A glutamate on a helix is the most distinctive residue of this site on a STAS/SEC14 domain-containing protein from Gammaproteobacteria, and all three binding loops of the starting nanobody meet it. Every structure and binding outcome here comes from computation, not from experiment.

Target sequence: MTDFIAHGKFSVTPYGEVLLCEIQGAWNKEGSELLIEELKSLVQGFAGKKWARVMDMQSWELSTPDAISLMTDFSAWEDQHGCVLRCYIGLNPIQQQLLEMKYQHSHKPQHFSHTDTALTYAKQFLQRL

Starting nanobody: AVQLQASGGGFVQPGGSLRLSCAASGFTSDSFALGWFRQAPGKEREFVSYIRWSSGSTYYADSVKGRFTISRDNSKNTVYLQMNSLRAEDTATYYCAKLKWFSGYSGEGDADYWGQGTQVTVSS

Numbering is sequential along each chain, not an antibody scheme, and residues are the nanobody's unless marked as the target's. The glutamate, target E38, hydrogen-bonds with S31 in CDR1 and S54 in CDR2 and forms a salt bridge with R52 in CDR2. In CDR3, F102 rests against it, W101 covers the neighbouring strands, and D110 pairs with target K9.

## Design 1

Problem: What do S55T in CDR2 and F102L in CDR3 do to the starting nanobody?

Solution: Together they are predicted to be helpful, and both are carried forward. L102 keeps the backbone hydrogen bond to target F10 and the packing against target F10 and E38, while T55 only grazes target E37. S103 gains contact with target F10 and L34, and Y59 leaves the latter. The smaller leucine may let CDR3 settle closer, though neither substitution is tested alone.

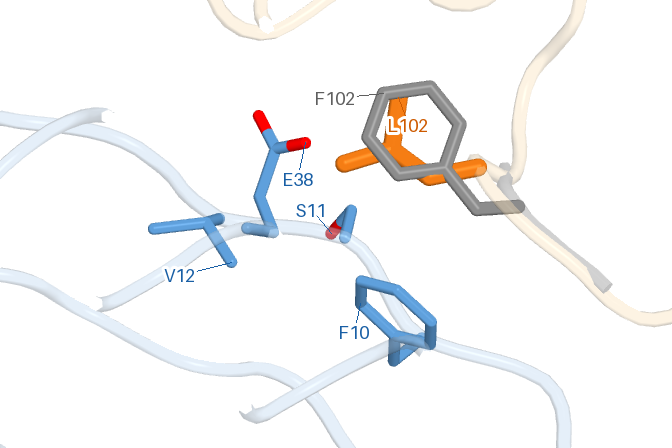
F102L beside target F10 and E38, with the old side chain gray, the new one orange and target residues blue. Each close-up shows one of several predicted models, with close polar atoms joined by dashes; the description keeps to bonds found in a majority of the models.

## Design 2

Problem: How does design 1 respond to T55H and S103R?

Solution: Predicted affinity is much lower, and no reliable pose emerges. S103 lies against target F10 and L34, where a long, charged arginine may fit badly, but H55 could also contribute.

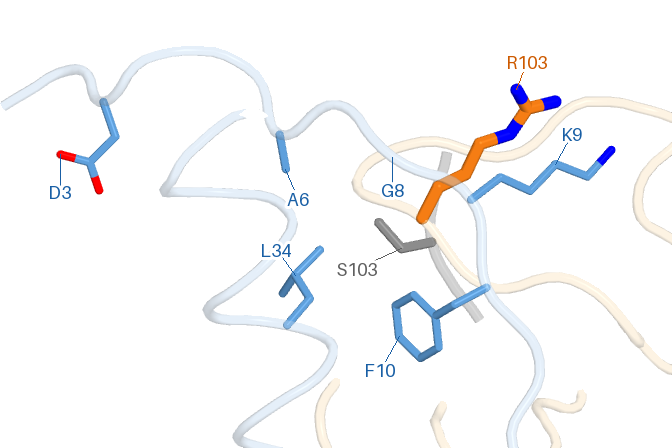
S103R near target F10 and L34.

## Design 3

Problem: What if design 1 takes R52I and Y59F, both in CDR2?

Solution: It becomes a far poorer predicted binder, with an uncertain pose. R52 bridges to target E37 and E38 and hydrogen-bonds to the backbone of target L34. Isoleucine's side chain can do neither, which probably matters more than losing the Y59 hydroxyl near target D3.

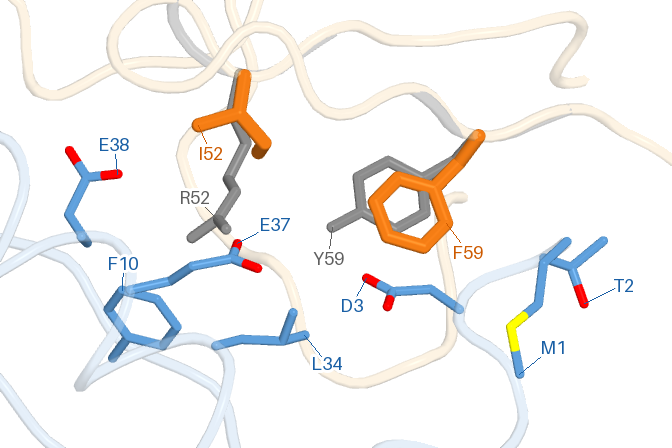
R52I and Y59F laid onto the earlier pose, with target D3, L34, E37 and E38.

## Design 4

Problem: How do Y50N, Y59R, L102I and G104K affect design 1?

Solution: They are predicted to be very harmful, and the nanobody cannot be placed reliably. Isoleucine branches near the backbone that pairs with target F10, and lysine brings positive charge toward target K9. Either might disturb CDR3, though the CDR2 changes cannot be excluded.

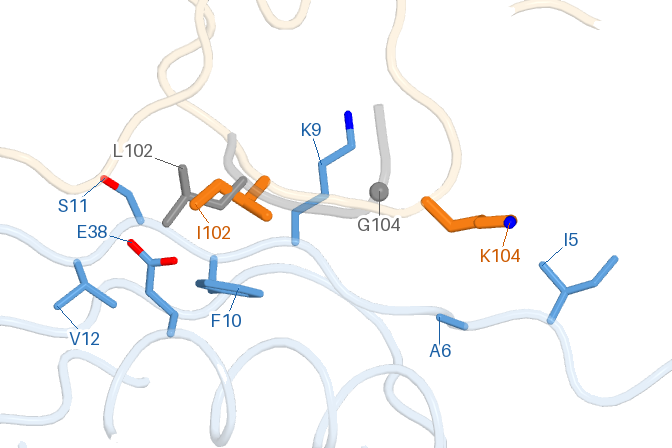
L102I and G104K with target K9, F10 and E38.

## Design 5

Problem: What follows from adding S29F, S57R, G104A and Y105V to design 1?

Solution: Predicted affinity is much higher. In CDR2, R57 replaces serine's hydrogen bond to target E37 with a salt bridge and also lies against target L34, so its charge and reach appear to suit the acidic helix. In CDR3, A104 gains a backbone hydrogen bond to target K9, which V105 brushes. F29 leaves target P14, and D30 takes over that contact. The credit is shared, and all four substitutions enter the best design so far.

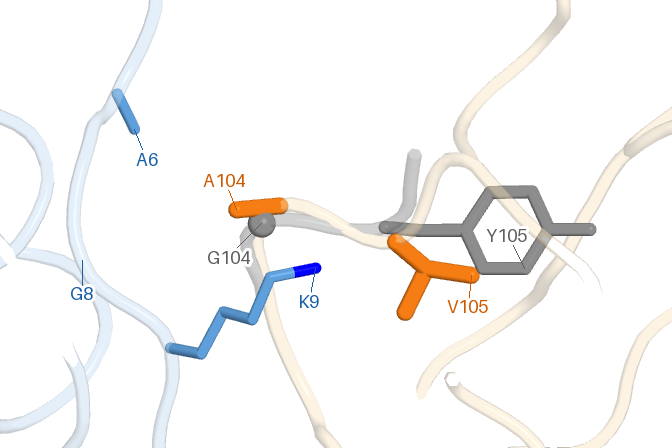
G104A and Y105V beside target A6, G8 and K9.

## Design 6

Problem: How does design 5 fare with D30K, S54Y, L102Y and A104I?

Solution: It is a much poorer predicted binder. Y102 adds a hydrogen bond to the backbone of target V12, but Y54 loses the bond to target E38, I104 loses the one to target K9, and K30 leaves target P14. The added bulk apparently does not repay these losses.

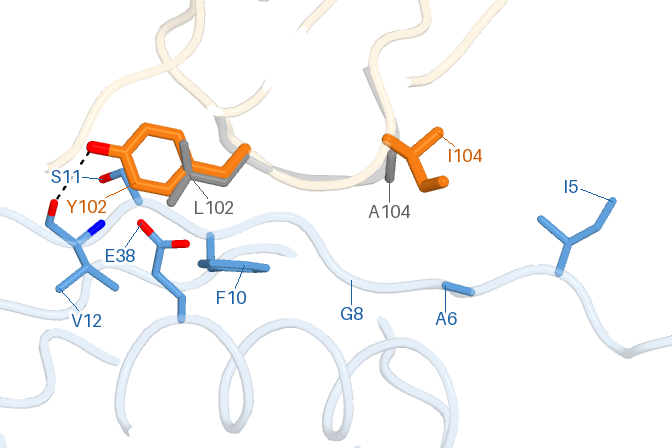
L102Y and A104I with target A6, F10, V12 and E38.

## Design 7

Problem: What do R52H and T55K do to design 5?

Solution: Predicted affinity is far lower, with no dependable pose. Histidine is shorter than arginine and mostly neutral, so it probably cannot hold target E37 and E38. A lysine nearby does not compensate.

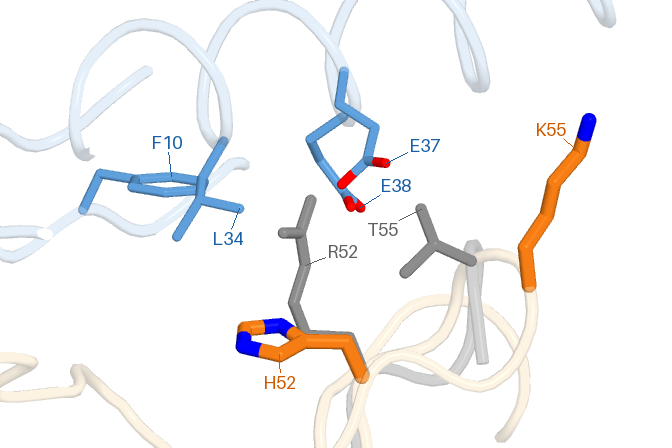
R52H and T55K laid onto the earlier pose, near target E37 and E38.

## Design 8

Problem: What happens when design 5 receives S31L, R52Y, W101D and A104D?

Solution: The set is predicted to be very harmful, and the pose is unresolved. It removes the serine and arginine that bond to target E38, along with the tryptophan covering the strands. Any of these losses might suffice.

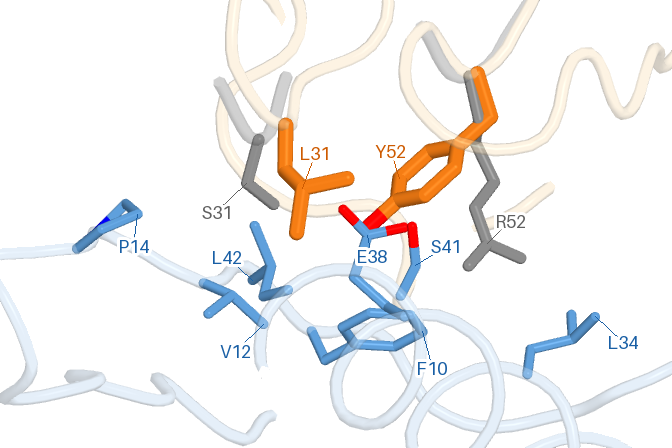
R52Y and S31L laid onto the earlier pose, with target V12, L34 and E38.

## Design 9

Problem: How do D30I, R57Y, Y59H and S106G change design 5?

Solution: They give a far poorer predicted binder. Y57 still lies against target L34 but loses the salt bridge to target E37, while I30 adds contact with target L42. Positions 59 and 106 give up only faint contacts, which suggests that the charge at 57 matters.

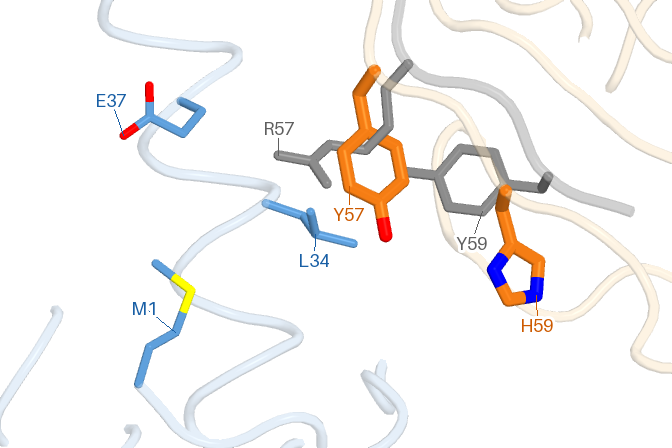
R57Y and Y59H near target L34 and E37.

## Design 10

Problem: What is the effect of L102N and S103I on design 5?

Solution: Predicted affinity is much lower. I103 loses serine's hydrogen bonds to the backbone of target G8 and F10. N102 picks up bonds to those same residues but no longer rests against target E38. The strand seems to prefer the nonpolar side chain at 102 and the polar one at 103.

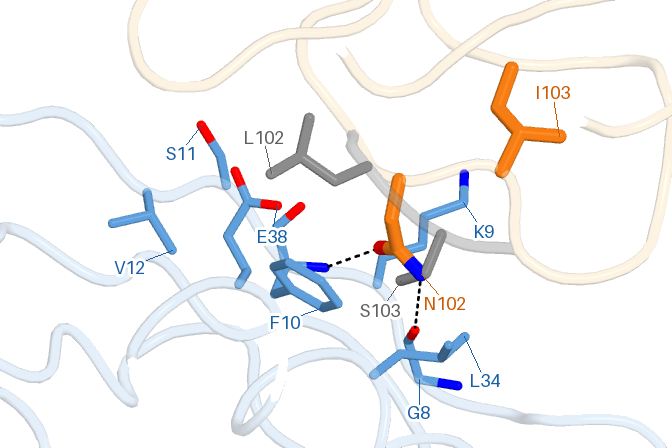
L102N and S103I with target G8, F10 and E38.

## Design 11

Problem: Where do D30L, T55R, V105D and D110A leave design 5?

Solution: They are predicted to be very harmful, and no trustworthy pose remains. Alanine cannot keep the D110 salt bridge to target K9, and arginine may crowd the helix where T55 meets target E37. The cause stays uncertain.

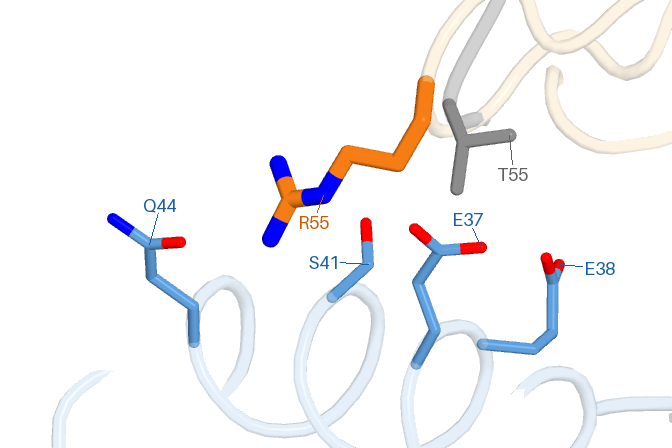
T55R laid onto the earlier pose, beside target E37, E38 and S41.

## Design 12

Problem: How does design 5 respond to S31I and D110E?

Solution: It becomes a much poorer predicted binder. E110 keeps the salt bridge to target K9, but I31 loses serine's hydrogen bonds to target E38 and the target V12 backbone. The pose shifts, and R52 parts from target L34 and E37. Isoleucine, too bulky and nonpolar for serine's niche, is the likelier cause.

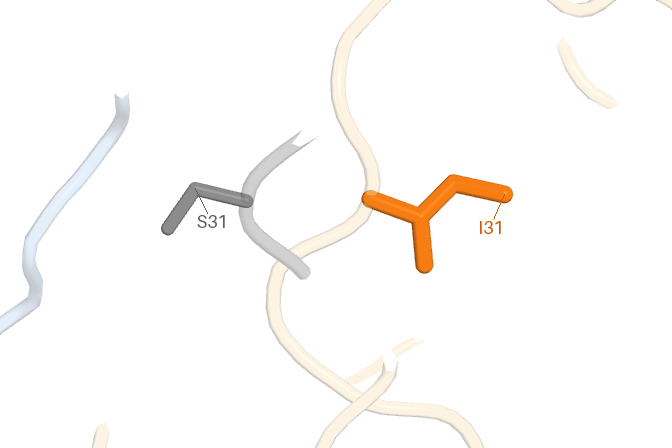
S31I, with the old binder laid onto the new pose and no target residue close enough to draw.

## Design 13

Problem: What do D30E, S31N, R52K and S103T do to design 5?

Solution: Predicted affinity is far lower, and the pose is uncertain. Each substitution keeps charge or polarity but changes shape, so the bonds to the target's helix and strand may need precise geometry.

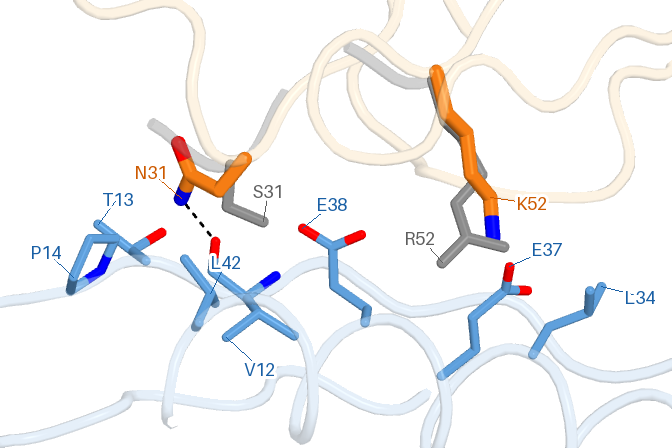
S31N and R52K with target V12, L34, E37 and E38.

## Design 14

Problem: What if design 5 takes R52K with K100R in CDR3?

Solution: The pair is predicted to be very harmful, leaving no reliable pose. K100 only skims target F10 and S11, so suspicion falls on position 52. Lysine keeps the charge but lacks arginine's broad head, which can bond to several partners at once.

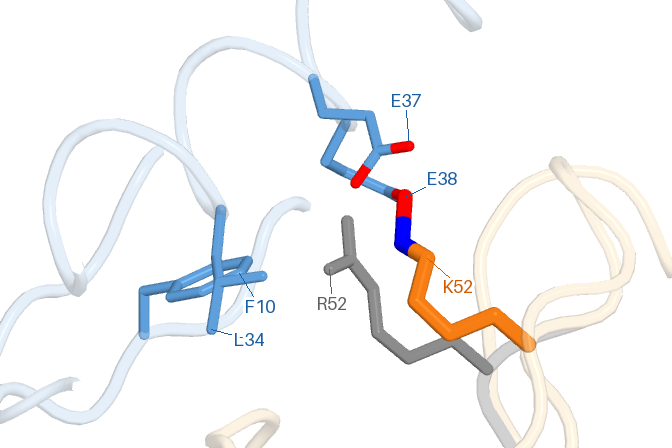
R52K near target L34, E37 and E38.

## Design 15

Problem: How does design 5 fare with D30M and W101Y?

Solution: Predicted affinity is much lower. Y101 still meets target K9, S11 and Q24 but loses target F10 and E22, presumably because its ring is smaller. M30 also leaves target P14, although F29 moves in there.

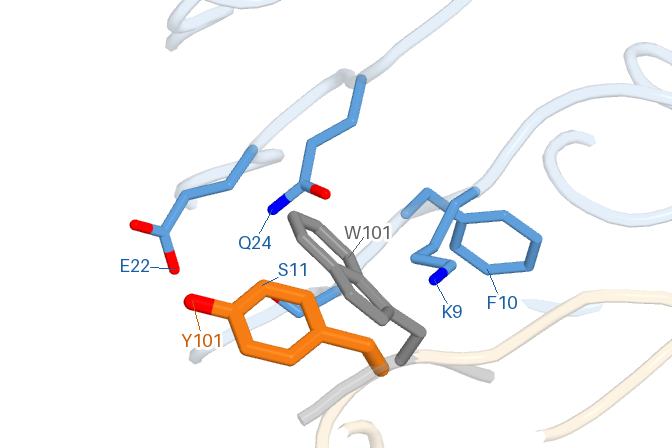
W101Y with target K9, F10, S11, E22 and Q24.

## Design 16

Problem: What results from R57K, W101Y, L102V and S103N in design 5?

Solution: The result is a far poorer predicted binder that cannot be positioned with confidence. Residues 101 to 103 all contact target F10, and reshaping them together plausibly loosens the hold on that strand. The part played by K57 is unknown.

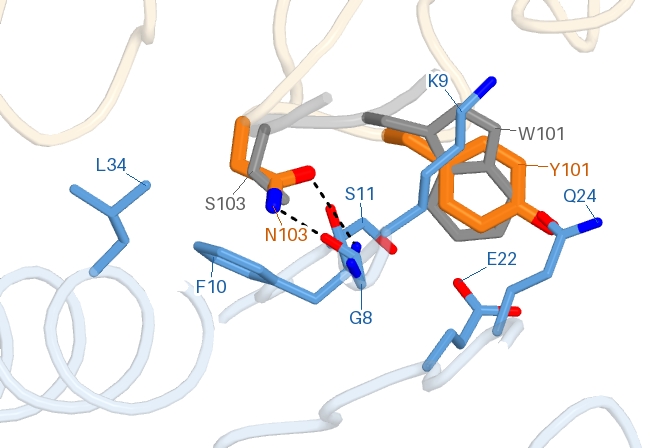
W101Y and S103N near target G8, F10 and E22.

## Design 17

Problem: How do R52Y, S54R, L102K and S106L affect design 5?

Solution: They are predicted to be very harmful. K102 gains a salt bridge to target E38, but Y52 loses arginine's bridges, and R54 trades its hydrogen bond to target E38 for packing against target L42. L106 makes no lasting contact. Positive charge placed elsewhere does not seem to replace R52.

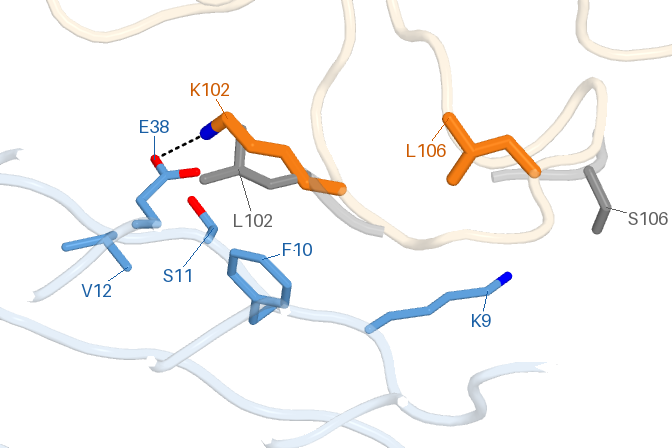
L102K and S106L with target K9, F10 and E38.

## What the target wants

Design 5 is the best overall and a far better predicted binder than the start, with a confidently modelled interface. It carries S29F, S55T, S57R, F102L, G104A and Y105V.

Final sequence: AVQLQASGGGFVQPGGSLRLSCAASGFTFDSFALGWFRQAPGKEREFVSYIRWSTGRTYYADSVKGRFTISRDNSKNTVYLQMNSLRAEDTATYYCAKLKWLSAVSGEGDADYWGQGTQVTVSS

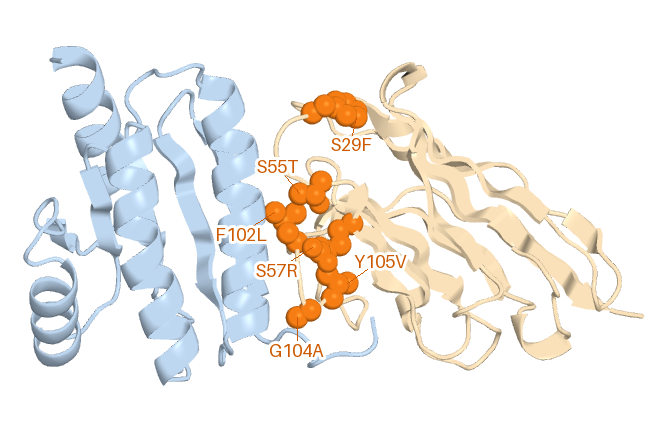
The final complex, with the target pale blue, the binder pale orange and side chains that differ from the start as orange spheres.

At the target's acidic helix, the predictions favor arginine at binder positions 52 and 57, with small hydrogen-bonding serines at 31 and 54 around target E38. Along the strands, they favor a broad tryptophan at 101, leucine at 102, serine at 103 and a small alanine at 104, with an acidic side chain at 110 facing target K9.

They disfavor replacing R52, even with lysine, enlarging positions 31, 54 or 103, putting bulk or charge at 104, shrinking W101, and removing the charge at 57. Because every design changes several residues, these preferences for single positions remain inferences.